The site on redox-active disulfide protein 2 from Eubacteriales posed a mixed chemical problem: a binder had to cover greasy methionine, valine and phenylalanine side chains, pair with exposed backbone groups, and accommodate charges of both signs. The binder was a nanobody, numbered here sequentially along its chain, as was the target. All gains, losses and unchanged results below were estimates from computed structures, with nothing measured.

Target sequence: MNIKILGMGCANCKKLYQSAEEAVKELNTDANIEKVEDIQKIMEYGVMRTPAIVINEKVKAFGRVPSKDEIKEYIKEEN

Starting nanobody: EVQLVESGGGVVQPGGSLRLSCVASRIIESMELMAWYRQTPGNQRDWLATIESDGSTYYADSVKGRFTVSRDNAKNTVYLQMNSLRPEDTALYYCRDNSHAYWGQGTLVTVSS

A model of the two together, with the target as the first chain:
């Protein structure tokens, strides 16, 4: 499972990354979490509003910080 | 299963216009993020335009002012209106549902005199 956090290092981007780490730990799932901070690479996902969370190449949320519980549900959708 | 089918490609002279269509097999109102890409041989797909479920649109600098993305939810269709076409716009054009990672098969656009 590949999790990507799209954003250029803003406070909300850091908050989303931390929540994703906590969600992965709490679900005890085998997931790789990666930051994508290059604007050209972010645009490849068709996303202009950050932060965004992408799981297995599917944009799960953009332009907001989903809760840890929402992120757990996104992860379960991909299992 | 969702299938995306692009159409509207063809051969056009420089300065011409084409409208591409992307028809989804299911209602696209639940698809939050629909986008258009293009690809030339040997290169990665380039993002061109995005339309969100609320109708918000975004464009790559290379096409801003020339291309317009729109959607018609009653027809489960997303459009790309391409105006002032240039030879550099020659490519295979794809639509994608970025929320579900579905790709269409592509439609070829050739801009040639």
């Amino acid at each position: 499972m590949n999790i990507k956090i799209l954003g250029m290092g803003c406070a909300n981007c850091k908050k989303l990354y931390q929540s994703a780490e906590e969600a992965v730990k709490e679900l005890n799932t085998d997931a790789n979490i990666e930051k994508v901070e290059d604007i050209q690479k972010i645009m490849e996902y068709g996303v202009m509003r950050t932060p965004a969370i992408v799981i297995n190449e599917k944009v799960k949320a953009f332009g907001r910080v989903p809760s840890k519980d929402e992120i757990k549900e996104y992860i379960k959708e991909e299992n | 299963e969702v299938q995306l089918v692009e159409s509207g490609g063809g051969v056009v002279q420089p300065g011409g216009s084409l409208r591409l269509s992307c028809v989804a097999s299911r209602i696209i109102e639940s698809m939050e993020l629909m986008a258009w890409y293009r690809q030339t041989p040997g290169n990665q797909r380039d993002w061109l335009a995005t339309i969100e479920s609320d109708g918000s649109t975004y464009y790559a600098d290379s096409v801003k002012g020339r291309f317009t993305v729109s959607r018609d939810n009653a027809k489960n269709t997303v459009y790309l209106q391409m105006n002032s076409l240039r030879p550099e716009d020659t490519a295979l054009y794809y639509c994608r549902d970025n929320s579900h990672a579905y790709w269409g098969q592509g439609t070829l656009v050739t801009v040639s005199s």

The site comprised helical Met43, Glu44 and Tyr45, loop residues Gly46 to Arg49 and Glu57, and strand residues Lys58, Val59 and Phe62. The nanobody met it with all three CDR loops and with framework residues Tyr37 and Trp47. Each round edited the best design so far and was compared with it.

Round 1 made p.Tyr58Gly in CDR2 and p.Ser99Thr in CDR3. Tyr58 had rested on target Met48, while Ser99 grazed target Lys58 and Val59. The calculation favored the pair, and both were kept. Gly58 and Thr99 made only faint contact, but binder Thr50 and Glu52 now packed against Met48 in place of Trp47. Removing the ring may have let the methionine settle against CDR2.

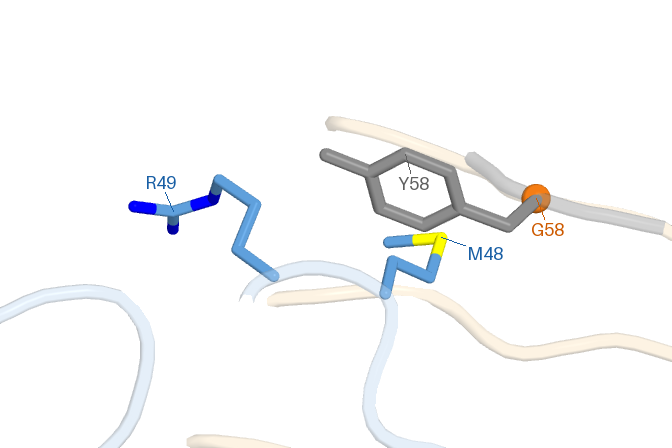
The p.Tyr58Gly edit beside target Met48 and Arg49, with the old side chain gray, the new one orange and the target blue. Throughout, dashed lines are the polar contacts of just the one model drawn; the text counts only contacts that most of the models share.

Round 2 combined p.Glu52Pro and p.Asn98Asp. Glu52 had formed a salt bridge with target Arg49 and lain against Met48 and Phe62; Asn98, in CDR3, had hydrogen-bonded to the target backbone at Tyr45 and Val59. Predicted binding was far weaker, and no reliable pose emerged. Proline cannot form a salt bridge and aspartate lacks the amide's hydrogen-bond donor, so either could have been responsible.

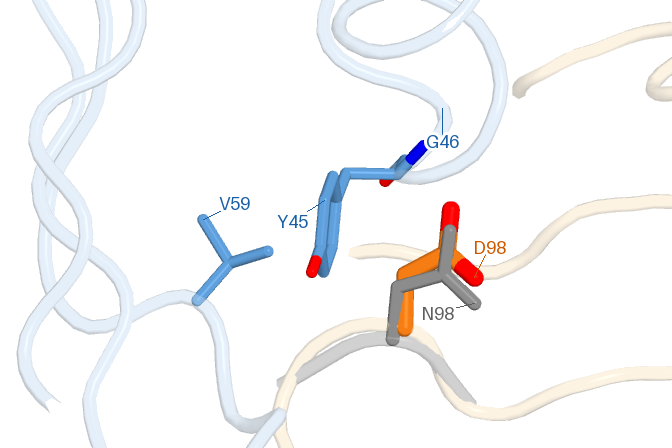
The p.Asn98Asp variant laid onto the earlier pose, near target Tyr45, Gly46 and Val59.

Round 3 brought p.Leu33Ile, p.Glu52Tyr and p.Thr99Ile. Leu33, in CDR1, had packed on target Val59 and Phe62, Glu52 had paired with Arg49, and Thr99 had brushed Lys58 and Val59. The set was disfavored by the calculation. Ile33 kept leucine's partners, Ile99 leaned on Val59, and Tyr52 hydrogen-bonded to the Met48 and Arg49 backbone, while binder Asp54 and Ser56 engaged Arg49. These additions perhaps failed to repay the loss of Glu52 or the altered shape at position 33.

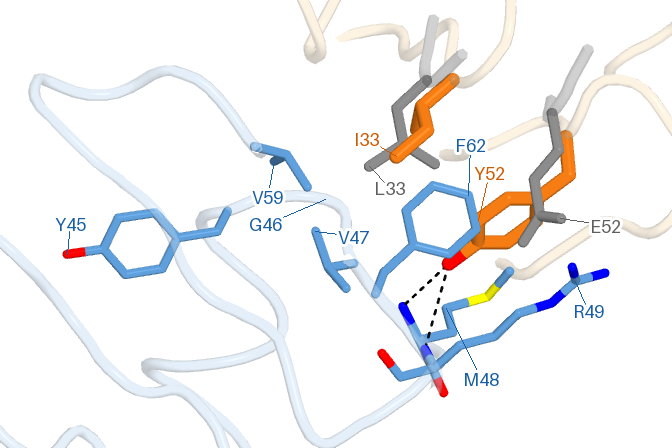
The p.Glu52Tyr and p.Leu33Ile edits with target Tyr45 to Arg49, Val59 and Phe62.

In round 4, p.Met31Leu in CDR1 and p.Asp54Ser in CDR2 replaced residues with no lasting target contact. Predicted binding was essentially unchanged, and neither was kept. The new side chains also stayed clear of the target.

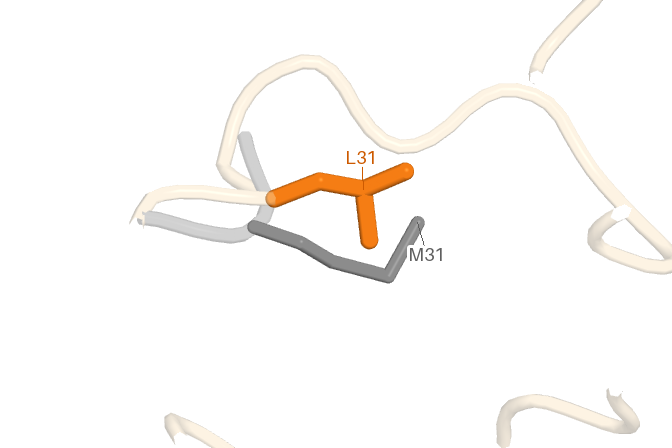
The p.Met31Leu edit, with no target residue close enough to draw.

Round 5 introduced p.Glu29Arg and p.Ser30Arg at CDR1 positions that likewise lacked steady contact. Predicted binding was stronger, and both were carried forward. Neither arginine held on to the target, so contacts did not explain the gain; longer-range electrostatics or loop shape may have contributed.

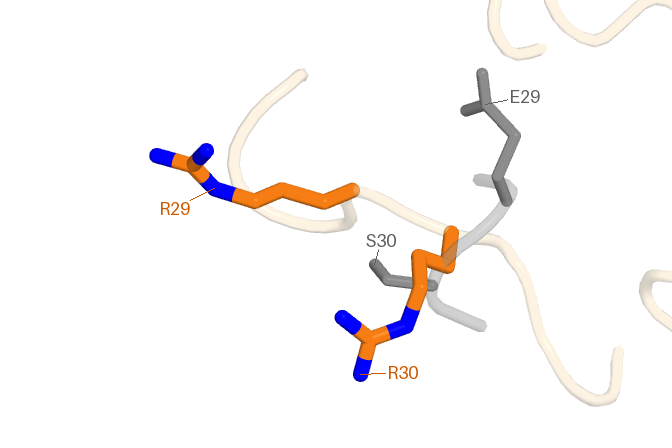
The p.Glu29Arg and p.Ser30Arg edits, with the old binder laid onto the new pose and no target residue within drawing range.

Round 6 paired p.Met31Leu, away from the target, with p.His100Arg in CDR3, where histidine had skimmed target Lys58. The calculation showed no real preference, so the best design so far stood. Leu31 remained uninvolved and Arg100 only skimmed the same lysine.

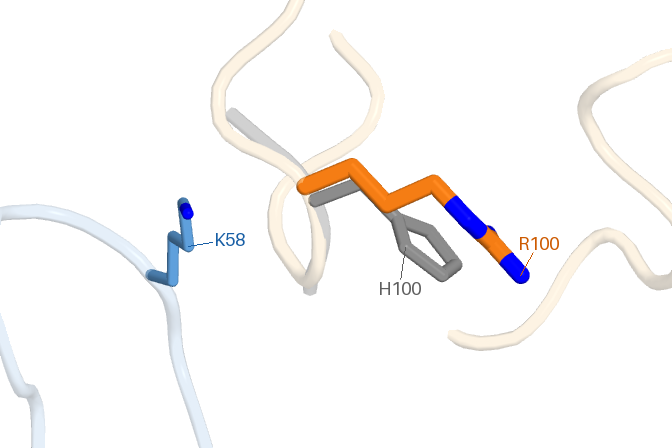
The p.His100Arg edit beside target Lys58.

Round 7 tried p.Thr99Leu and p.His100Gly, where the old residues had lightly touched target Lys58 and, for Thr99, Val59. These were strongly disfavored by the calculation. Contacts stayed faint, with Leu99 just reaching Phe62, and offered little explanation. Glycine's flexibility may have loosened CDR3.

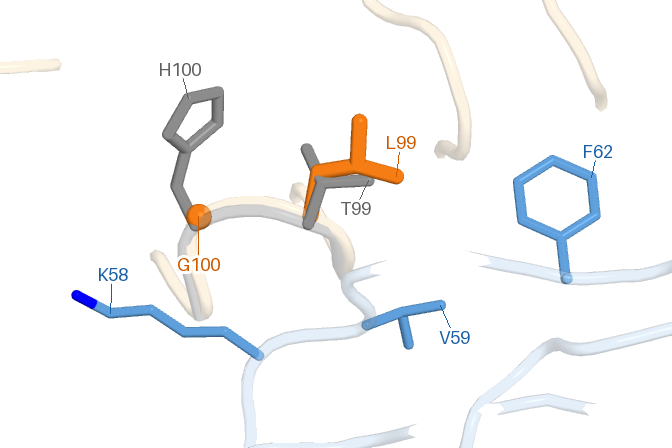
The p.Thr99Leu and p.His100Gly edits near target Lys58, Val59 and Phe62.

Round 8 made p.Leu33Phe and p.Arg96Lys. Leu33 had covered target Val59 and Phe62, and Arg96, in CDR3, had hydrogen-bonded to the backbone of target Glu57. The result was much weaker predicted binding, without a dependable pose. The ring may have been too bulky, or lysine may have lacked arginine's reach and bonding geometry.

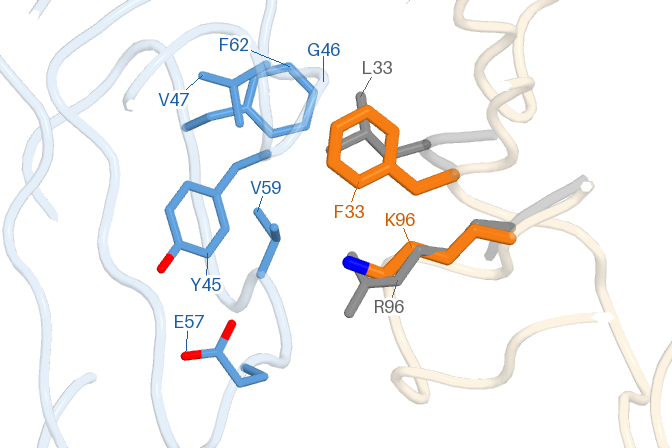
The p.Leu33Phe and p.Arg96Lys edits with target Tyr45, Gly46, Val47, Glu57, Val59 and Phe62.

Round 9 combined p.Ser53Ala, p.Asp54Ser and p.His100Arg. The two CDR2 residues had made no steady contact, and His100 had grazed target Lys58. This combination was favored by the calculation and became the best design so far. Contacts were unchanged and did not account for it. The latter two edits had each been neutral alongside p.Met31Leu, which hinted at a role for Ala53 or a joint effect, but neither was isolated.

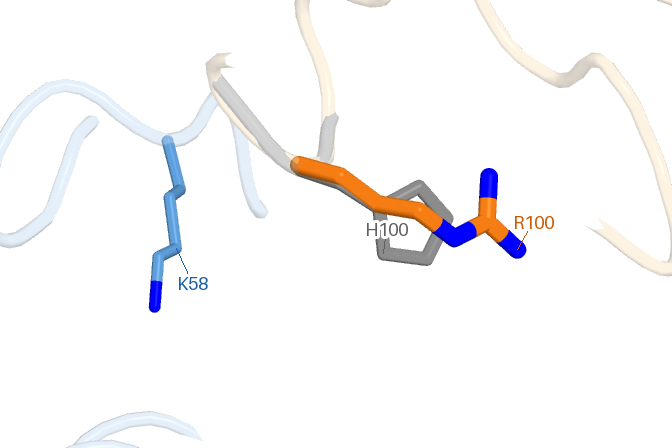
The p.His100Arg edit and nearby target Lys58.

In round 10, p.Asn98Asp altered the residue bonded to the target's Tyr45 and Val59 backbone, and p.Arg100Tyr replaced one at the edge of Lys58. Predicted binding became far weaker, and the complex could not be placed with confidence. Asp98 had now appeared twice with this result, suggesting that a negative charge suited the neighboring backbone poorly, although it was never tested alone.

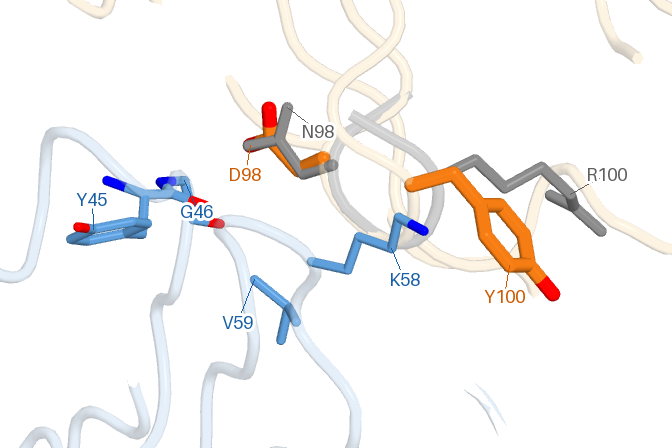
The p.Asn98Asp and p.Arg100Tyr variant laid onto the earlier pose, near target Tyr45, Gly46, Lys58 and Val59.

Round 11 made p.Ala53Ser, p.Gly58Asp and p.Thr99Val. Ala53 had stood clear of the target, Gly58 had grazed Met48, and Thr99 had brushed Lys58 and Val59. The calculation heavily disfavored the trio. Only Asp58 gained appreciable contact, pressing on Met48. A carboxylate against a greasy side chain was a plausible cost, as was undoing the alanine.

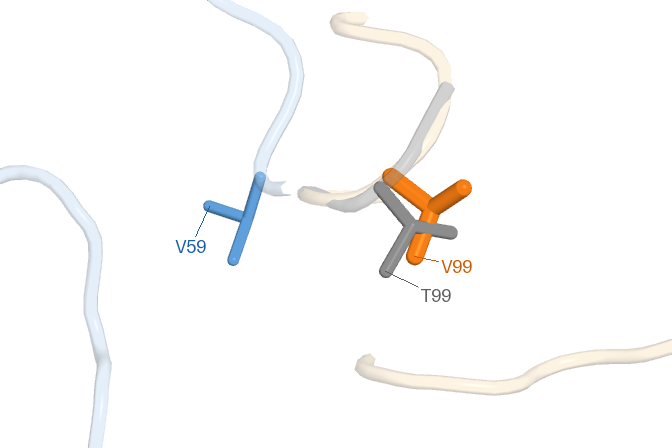
The p.Thr99Val edit beside target Val59.

Round 12 tested p.Ser56Met in CDR2, where serine had just reached target Met48, with p.Thr99Ile at the fringe of Lys58 and Val59. Predicted binding stayed about level, and the edits were dropped. Met56 lay against target Arg49 and Ile99 additionally brushed Phe62, with no evident net benefit.

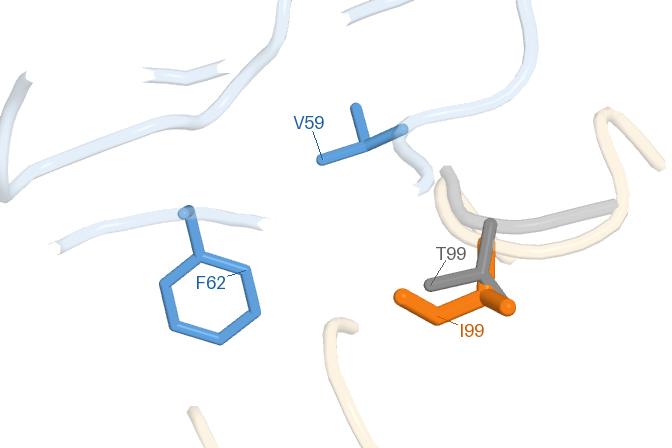
The p.Thr99Ile edit near target Val59 and Phe62.

Round 13 applied p.Ser56Arg and p.Arg100Gly to residues in slight contact with target Met48 and Lys58, respectively. Weaker predicted binding followed. Arg56 packed against Met48 and Arg49, bringing two positive charges together. Repulsion was a likely contributor, though Gly100 had also featured in an earlier loss.

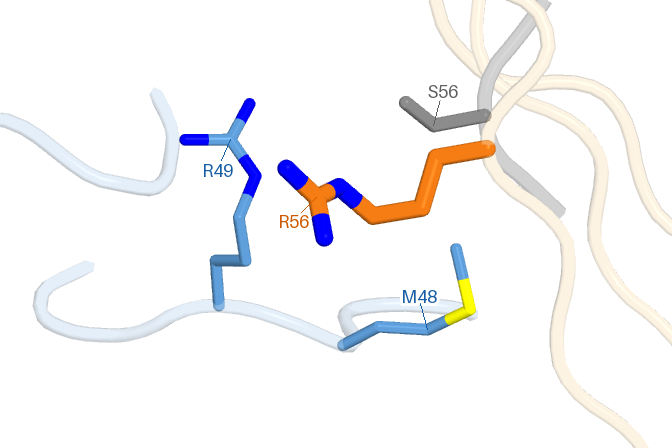
The p.Ser56Arg edit beside target Met48 and Arg49.

Round 14 brought p.Thr50Ile, p.Gly58Ala and p.Arg96Thr. Thr50, in CDR2, had hydrogen-bonded to the target's Gly46 backbone and packed on Gly46 and Met48; Gly58 had skimmed Met48, and Arg96 had bonded to Glu57's backbone. The variant was strongly disfavored by the calculation and had no trustworthy pose. Isoleucine lacks a hydroxyl and threonine is much shorter than arginine, so both backbone anchors were probably lost.

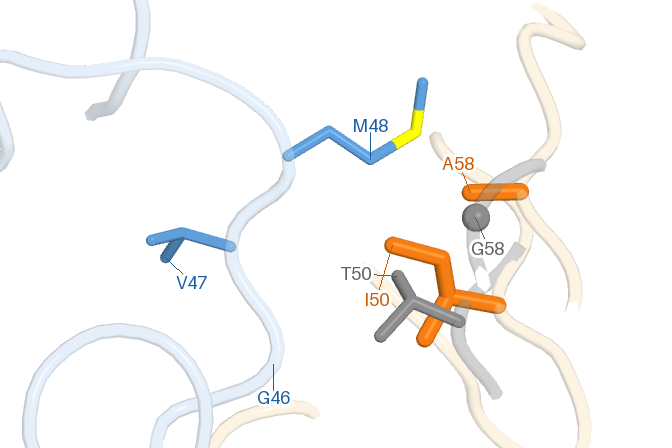
The p.Thr50Ile and p.Gly58Ala edits near target Gly46, Val47 and Met48.

Round 15 joined p.Leu33Ile, over target Val59 and Phe62, with p.Asn98Ser, at the residue bonded to the Tyr45 and Val59 backbone. Predicted binding was much weaker. Both replacements kept the same partners, so contacts alone did not explain the drop. Isoleucine's earlier branch or serine's shorter reach may have worsened the fit.

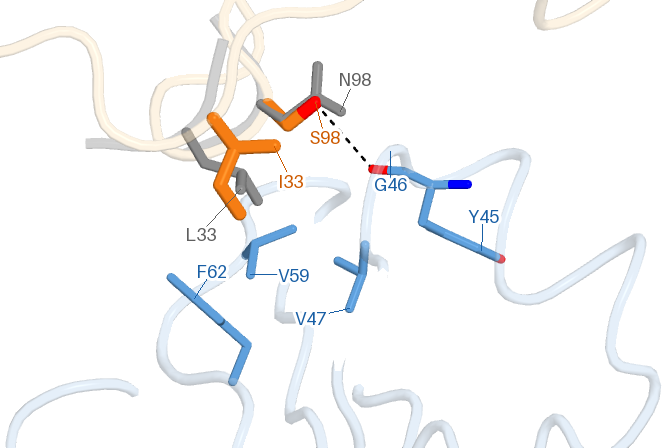
The p.Asn98Ser and p.Leu33Ile edits with target Tyr45, Gly46, Val47, Val59 and Phe62.

Round 16 made p.Thr57Trp in CDR2, plus p.Thr99Gln and p.Ala101His in CDR3. The old residues had only grazed the target: Thr57 at Met48, Thr99 at Lys58 and Val59, and Ala101 at Glu57 and Lys58. The calculation disfavored them by a wide margin. Trp57 still hardly touched Met48, yet Gln99 hydrogen-bonded to the Val59 backbone and His101 packed on Glu57 and Lys58. The added bulk may have strained the binder.

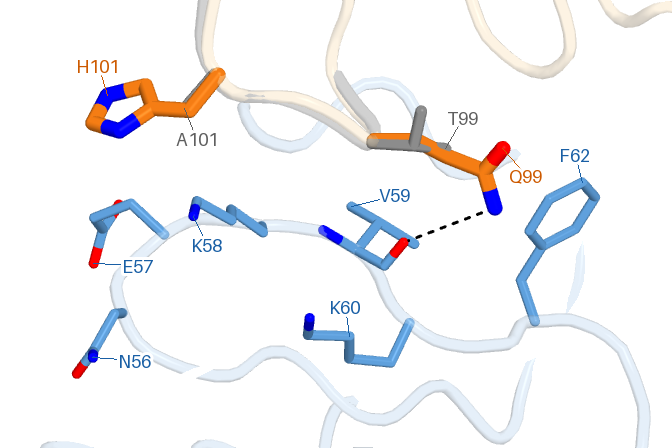
The p.Ala101His and p.Thr99Gln edits near target Asn56 to Lys60 and Phe62.

The overall best came from round 9 and carried p.Glu29Arg, p.Ser30Arg, p.Ser53Ala, p.Asp54Ser, p.Tyr58Gly, p.Ser99Thr and p.His100Arg. Its predicted binding was far stronger than the start's, with a confidently modelled interface.

Final nanobody: EVQLVESGGGVVQPGGSLRLSCVASRIIRRMELMAWYRQTPGNQRDWLATIEASGSTGYADSVKGRFTVSRDNAKNTVYLQMNSLRPEDTALYYCRDNTRAYWGQGTLVTVSS

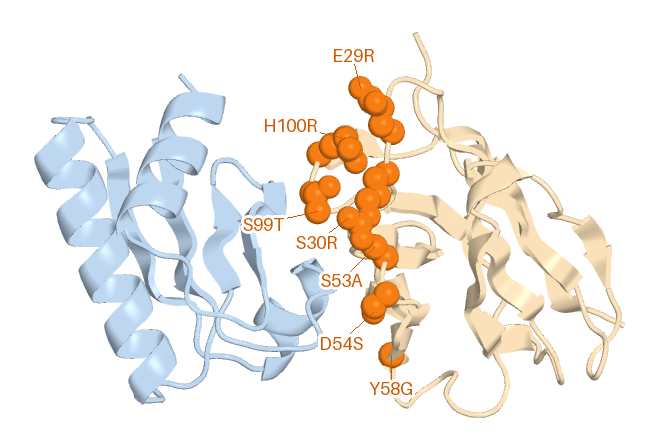
The whole final complex, with the target pale blue, the binder pale orange and side chains differing from the start as orange spheres.

The predictions favored preserving the central contacts and tuning their surroundings, though grouped edits left individual contributions uncertain. The target's backbone called for well-placed hydrogen-bonding groups: binder Thr50 for Gly46, Arg96 for Glu57, and Asn98 for Tyr45 and Val59. Leu33 gave target Val59 and Phe62 a hydrophobic partner, while acidic Glu52 paired with Arg49 and lay against Met48 and Phe62. Framework Tyr37 bonded to the backbone of target Glu44, and Trp47 covered Met43 and Gly46; neither was varied.

At the binder's edges, the calculation favored combinations with Gly58 beside target Met48, Thr99, Arg29 and Arg30, and Ala53 with Ser54 and Arg100. It argued against even conservative swaps at positions 33, 96 and 98, and against combinations containing glycine at 100, an acid against target Met48, or a positive charge beside target Arg49. Extra contacts alone were a poor guide to stronger predicted binding.